The target is a universal stress protein from Anaerosphaera, possibly just one domain of it. The site in question takes in a beta strand near its C-terminus, the helix and loop leading into that strand, and neighbouring patches from earlier in the chain.

Target sequence: MKILIPVDGSKMTKNVIDKAEEIGKVFEAKLILMTVLDSANLTDRYFYATAYTSKLKELENMLEKLKEENSDYPYEIETVLKTGMPYDEIVKLADEEDVDLIVMGNRGLGAFSRTLLGSVSNKVLNHSDKSVLVVKTDLEEED

The starting design is an 80-residue minibinder: MSLEKAERIVRLIKEEIEAEDAVLLKILSEDTIKFTLRYEGKSQIYLLNVKGYVTLVRKGNKGQSLEVVNMIFDVVEKHV

Predicted complex (target, then binder):
Amino acid sequence: MKILIPVDGSKMTKNVIDKAEEIGKVFEAKLILMTVLDSANLTDRYFYATAYTSKLKELENMLEKLKEENSDYPYEIETVLKTGMPYDEIVKLADEEDVDLIVMGNRGLGAFSRTLLGSVSNKVLNHSDKSVLVVKTDLEEED
Amino acid sequence: MSLEKAERIVRLIKEEIEAEDAVLLKILSEDTIKFTLRYEGKSQIYLLNVKGYVTLVRKGNKGQSLEVVNMIFDVVEKHV
Repeated sequence: MKILIPVDGSKMTKNVIDKAEEIGKVFEAKLILMTVLDSANLTDRYFYATAYTSKLKELENMLEKLKEENSDYPYEIETVLKTGMPYDEIVKLADEEDVDLIVMGNRGLGAFSRTLLGSVSNKVLNHSDKSVLVVKTDLEEED
Repeated sequence: MSLEKAERIVRLIKEEIEAEDAVLLKILSEDTIKFTLRYEGKSQIYLLNVKGYVTLVRKGNKGQSLEVVNMIFDVVEKHV
């Protein structure tokens, strides 16, 4: 069994991963932690080359940190970094890997968000034929 | 979960969402139920764990809105 877990490094990422692990432990599932560098910010490739490389490294480090933080998970965790339109890359990877489940949060990142994870989740629900576990991530709001 | 509690949760979901229909199918555990919901002409099967998640059961028809999932979460938070 394979579970795809799109992550953005927000405070809610832990809740999403924890729920995916609960399911994964029951089914001895491989977890695929993925993130997407949104290509909408690549309007001037020559000007943004250094920023692009720096963001790639930042996202790679985030995925490795998440994998290390979940090293007590008893089965395989793979990390995957993509560049493109987030919902499209999630749906494509889910199909390519033949995942059994996508685990996502129900809303975006709140006040500081430059991505609307709720918008991405909604598009994944509309465009994927995979089962989707939506995790309620707005229960833990703090000031 | 008792049958009475499960039927109450499904009834509350139908009423608060103003869904066309909702039917309890099975009680899976103390915290998890399976039910159908018909909303805006679309029928879908849900697995609801009242502690923090909803699973859409795929039927070969893409697309449930996150709006419906969030409305289900709001009912659970208010009444459960």

The target's strand carries hydrophobic V132, L133, V134 and V135, followed by K136. The helix offers N122, L125 and N126, the loop runs from S128 to S131, and another helix supplies K19 and E22. Below, K19, E22 and everything numbered above 100 belong to the target, and all other residues to the binder. Every structure here is computed, and every effect on binding is predicted from those structures, not measured.

Each mutant is built on the incumbent, meaning the best design so far, and compared with it. Initially that is the starting design, which cannot be placed reliably on the target.

Mutant 1 is V54I+L56P, which, per the model, probably impairs recognition of the target. Both edits lie in binder strand 4, but neither design docks convincingly, so there are no contacts to compare. Proline lacks a backbone NH and tends to disrupt strands, a plausible cause that cannot be separated from V54I.

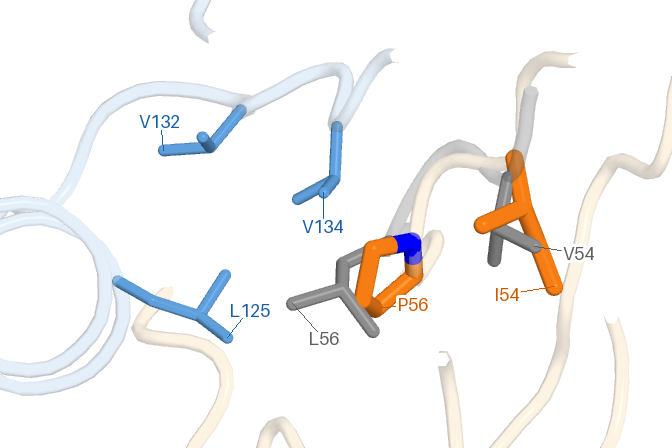
V54I+L56P with target L125, V132 and V134, showing old side chains in gray, new ones in orange and target residues in blue. Only one of the repeated predictions is pictured each time, with dashes for its possible hydrogen bonds; the text counts only contacts that most of the models share.

Mutant 2, V69A, is predicted to be about as effective a binder as the incumbent. It trims a hydrophobic side chain in binder helix 2, and the placement remains uncertain. The starting design stays.

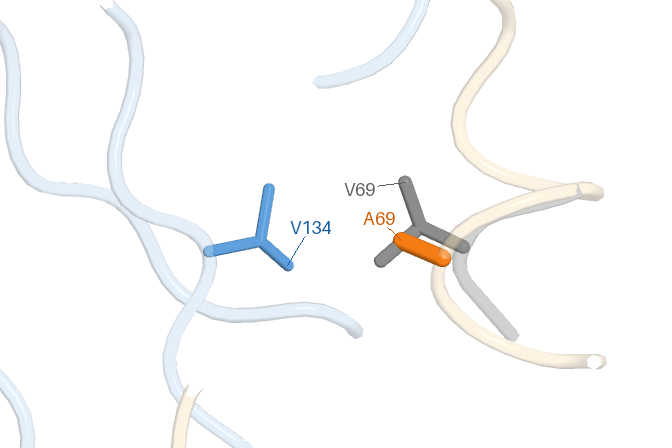
V69A with target V134.

Mutant 3 is G52E, which seems to help predicted binding a great deal. The binder now has a defined pose, in which loop residue E52 lies against K19, forms a salt bridge with it, and makes a backbone hydrogen bond with K136. Pairing with the lysine presumably outweighs repulsion from nearby E22, and losing a flexible glycine may also steady the loop. G52E is carried forward.

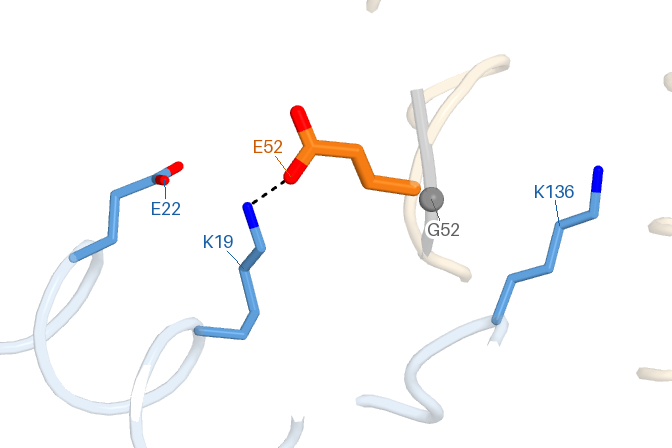
G52E with target K19, E22 and K136.

Mutant 4, given Q64A, is expected to roughly equal the incumbent in binding. The loop glutamine only grazes L125 and N126, while alanine hydrogen bonds to N126 through its backbone. The long side chain apparently adds little, and the edit is not adopted.

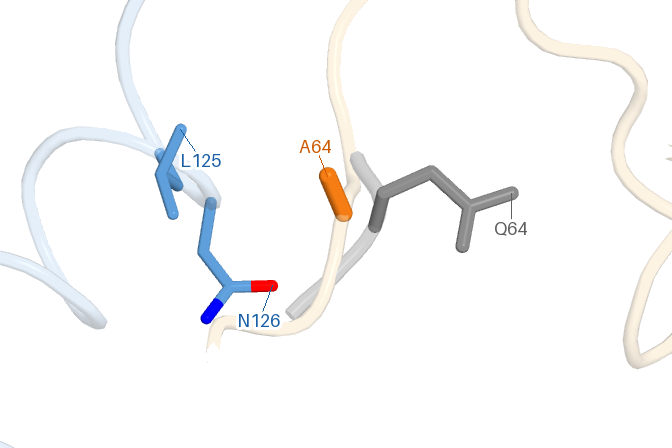
Q64A with target L125 and N126.

Mutant 5 carries L48I+Q64A, and its computed affinity falls. A64 rests against L125, while Y53 loses contact with K19, and R58 with L125 and D129. Since Q64A alone is neutral, suspicion lands on L48I in strand 3. Neither residue at 48 touches the target consistently, so any effect is probably indirect, perhaps through the binder's own packing.

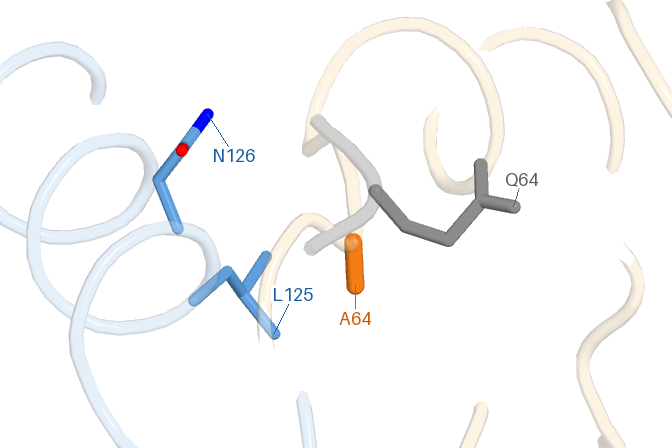
The Q64A edit of mutant 5, with target L125 and N126.

Mutant 6, after L56F, is modelled as holding the target far more loosely than the incumbent does. In strand 4, L56 sits against L125 and shares a backbone hydrogen bond with V132. With phenylalanine, the binder no longer docks reliably. The ring may be too bulky to let the two strands pair.

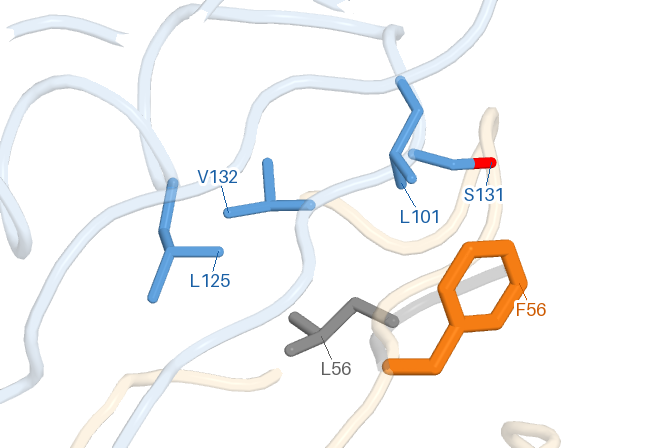
L56F with target L101, L125, S131 and V132.

Mutant 7 is L66Q, and per the model it probably impairs recognition severely. From helix 2, L66 nestles among N106, G118, N122, L125 and V134, with its backbone hydrogen bonded to N122. Glutamine leaves no dependable pose, likely because burying a polar amide against L125 and V134 is costly.

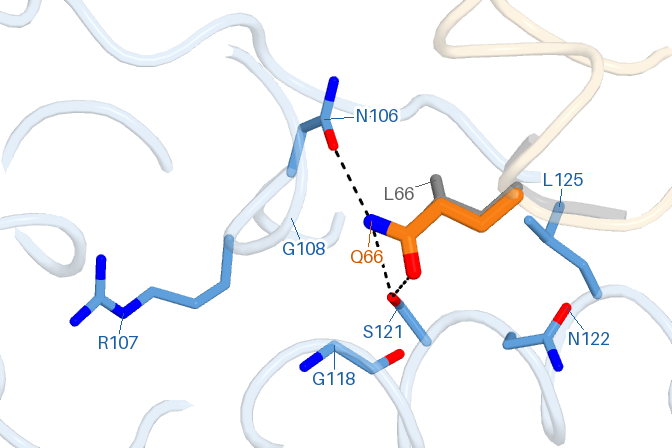
L66Q with target residues including N106, G118, N122 and L125.

Mutant 8, I17M+T55I+V69I, is a stronger predicted binder than the incumbent. Position 17 in helix 1 has no lasting target contact before or after. In strand 4, T55 touches L133, whereas I55 pairs its backbone with V134. I69 keeps valine's contact with V134 and also reaches L125. The pose shifts, and Y53 takes over the backbone bond to K136 from E52. Better strand pairing and fuller hydrophobic packing are both plausible, though no single edit can be credited. All three are kept.

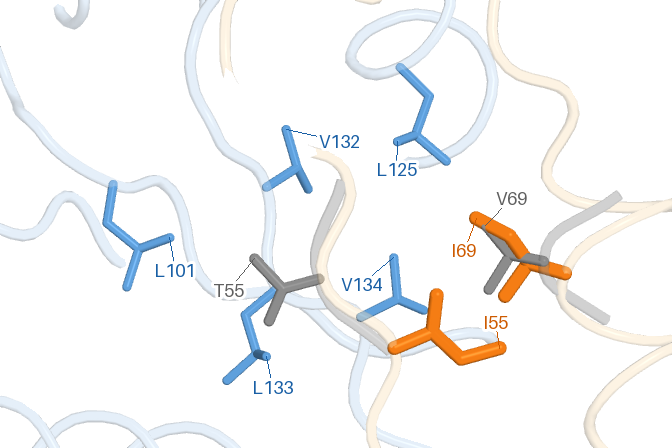
T55I+V69I with target L101, L125, V132, L133 and V134.

Mutant 9 is Y53H+L66T, which seems to hurt modelled binding. In strand 4, H53 keeps tyrosine's contacts with K136 but loses L139. T66 still bonds to N122 and picks up S121, but gives up N106 and L125. A small polar residue probably fills leucine's place poorly, in line with L66Q, although Y53H may share the blame.

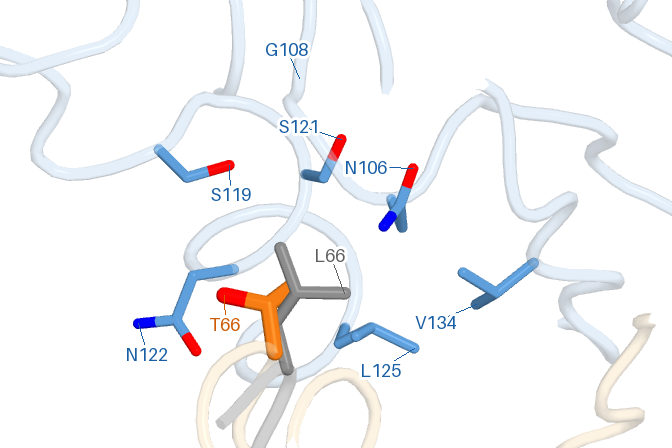
L66T with target residues including N106, S121, N122 and L125.

Mutant 10 puts Q64A on the updated incumbent and is expected to about match it in binding. Alanine retains the contact with L125 but loses a backbone hydrogen bond to N126, and the backbone bond to K136 passes back from Y53 to E52. The glutamine again looks dispensable, and the incumbent stands.

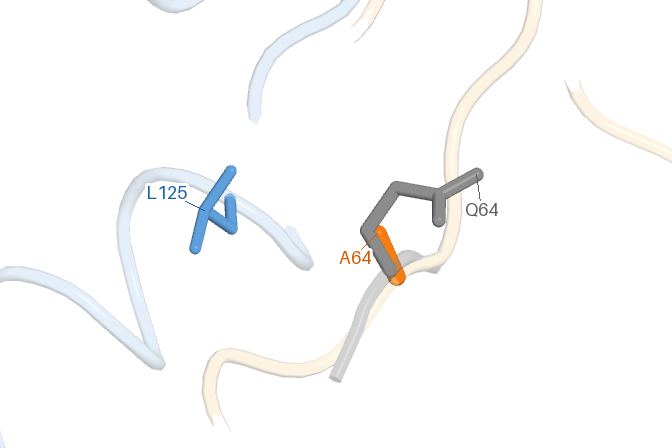
Q64A with target L125.

Mutant 11 carries R58K+E67I+E77S, and its predicted affinity drops sharply. Loop residue R58 only brushes S131, whereas K58 hydrogen bonds to the backbone of L125 and S128 and lies along D129 and K130. In helix 2, I67 loses a glancing contact with N122, and S77 replaces the salt bridge to K136 with a hydrogen bond. Losing that charge pair may matter, but three edits and a shifted pose leave the cause open. Extra contacts at one position do not guarantee a better design.

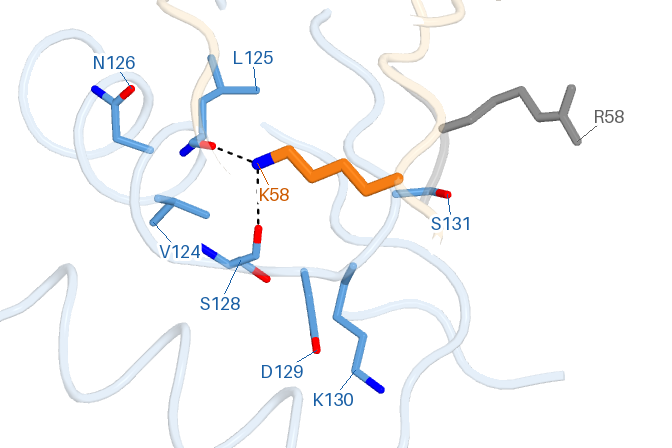
R58K with target residues including L125, S128, D129, K130 and S131.

Mutant 12, after R58P+Q64A, is predicted to grip the target more tightly than the incumbent. Like arginine, P58 just skims S131, and A64 makes only light contacts. V57 gains packing against L125, while G63 loses its backbone bond to N126. Q64A alone is neutral on this background, which points to R58P, by itself or together with it. The contacts explain little, though proline may stiffen the loop in a useful shape. Both edits go forward.

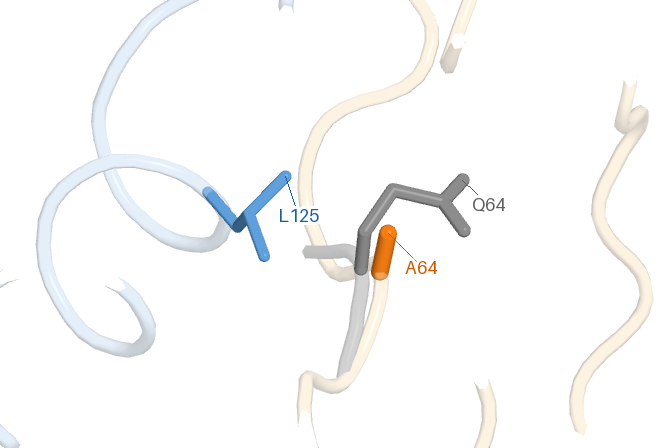
The Q64A edit of mutant 12, with target L125.

Mutant 13 is G63K, which the model says probably enhances recognition. Glycine's backbone bond with L125 gives way to a faint touch on N126, so the benefit seems to lie elsewhere in this binder loop. K59 now leans on K130 and S131, and K62 hydrogen bonds to the backbone of S128. The loop may fit better, and added positive charge may suit the region around D129. This becomes the incumbent.

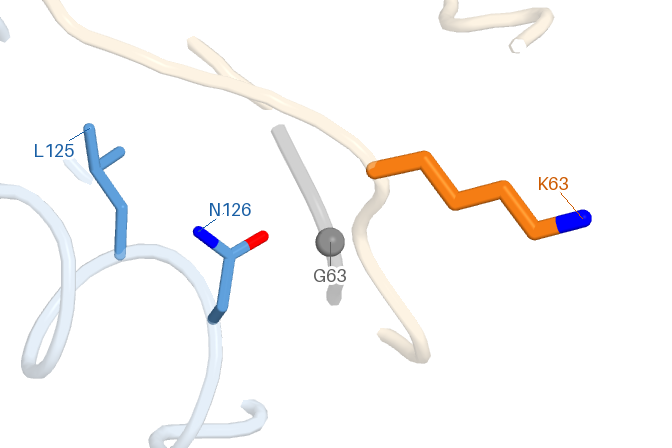
G63K with target L125 and N126.

Mutant 14, K62E, is computed to be a far weaker binder. K62 donates hydrogen bonds to the backbone of S128 and K130, while E62 manages only slight contact with N126. A carboxylate cannot donate to backbone carbonyls and may also be repelled by D129, which would account for the loss.

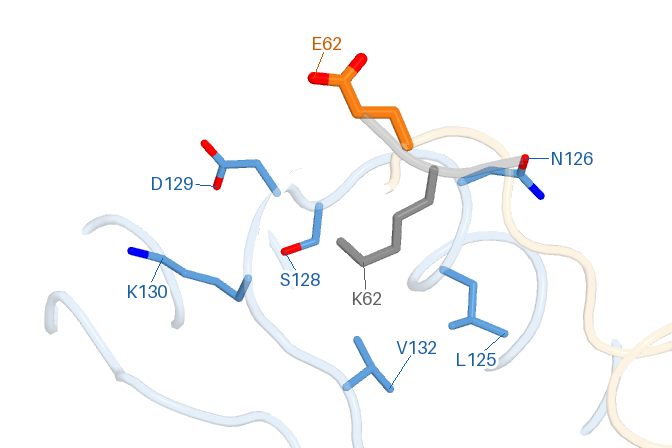
K62E with target residues including N126, S128, D129 and K130.

Mutant 15 is A64T+L66F+F73L, which seems to make little difference to predicted binding. T64 loses alanine's backbone bond to N126. F66 keeps all of leucine's contacts and adds M104. Farther along helix 2, L73 retains K136 but lets go of N106 and V134, and D74 gains a salt bridge to K136. Growth at 66 may offset shrinkage at 73. None of these edits is kept.

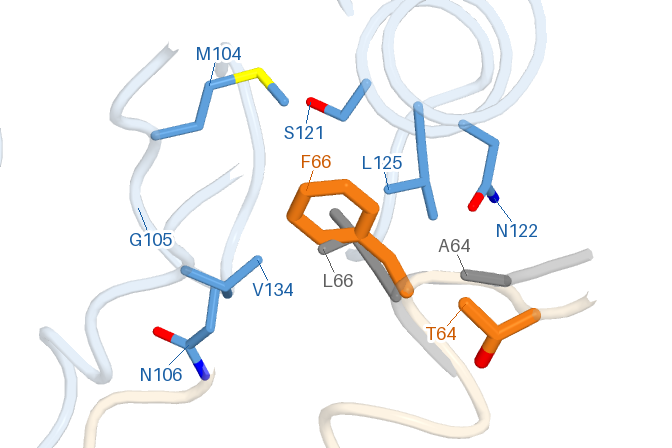
A64T+L66F with target residues including M104, N106, N122, L125 and V134.

Mutant 16, given Y53V+G60E, is expected to fall far short of the incumbent in binding. V53 preserves tyrosine's backbone bond and packing with K136. In the loop, G60 shares a backbone hydrogen bond with D129, but E60 makes no stable contact. Glutamate may resist the shape glycine adopts, or repel D129, although the smaller side chain at 53 could also contribute.

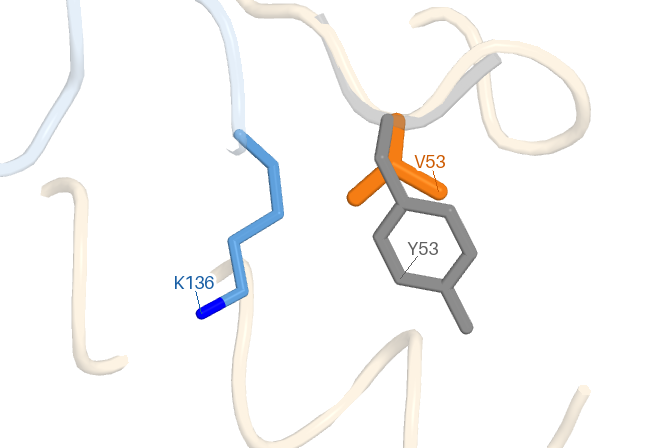
Y53V with target K136.

The best design overall is mutant 13, carrying I17M+G52E+T55I+R58P+G63K+Q64A+V69I. It has a confidently modelled interface and is predicted to bind far better than the start.

Its sequence: MSLEKAERIVRLIKEEMEAEDAVLLKILSEDTIKFTLRYEGKSQIYLLNVKEYVILVPKGNKKASLEVINMIFDVVEKHV

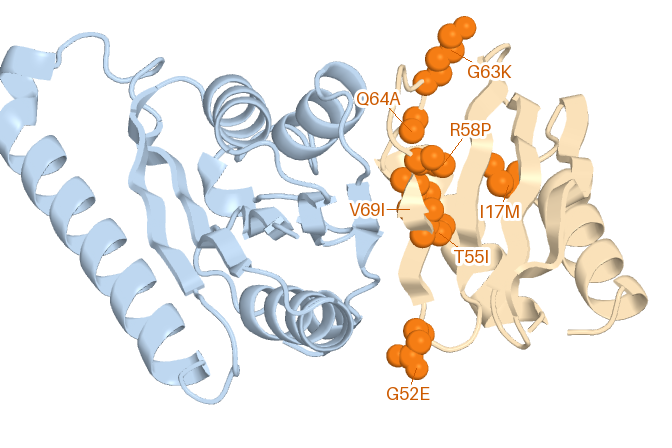
The final complex, with the target in pale blue, the binder in pale orange and side chains that differ from the start as orange spheres.

For this target, the predictions favor a binder strand that pairs with the target's own, through backbone bonds from Y53, I55 and V57 to K136, V134 and V132. Hydrophobic V54 and L56 cover L133, while L66, I69 and F73 in helix 2 gather around V134. Position 66 appears to want a sizeable nonpolar side chain: leucine, or phenylalanine in the combination tried.

Around that core, they favor glutamate at 52 facing K19, lysine at 62 reaching the target's loop backbone, and lysine over glycine at 63. Proline at 58, glycine at 60 and an acid at 77 facing K136 also look useful, on the weaker evidence of combined edits, while position 64 is tolerant. They argue against phenylalanine (and possibly proline) at 56, polar residues at 66, and negative charge in the loop facing D129.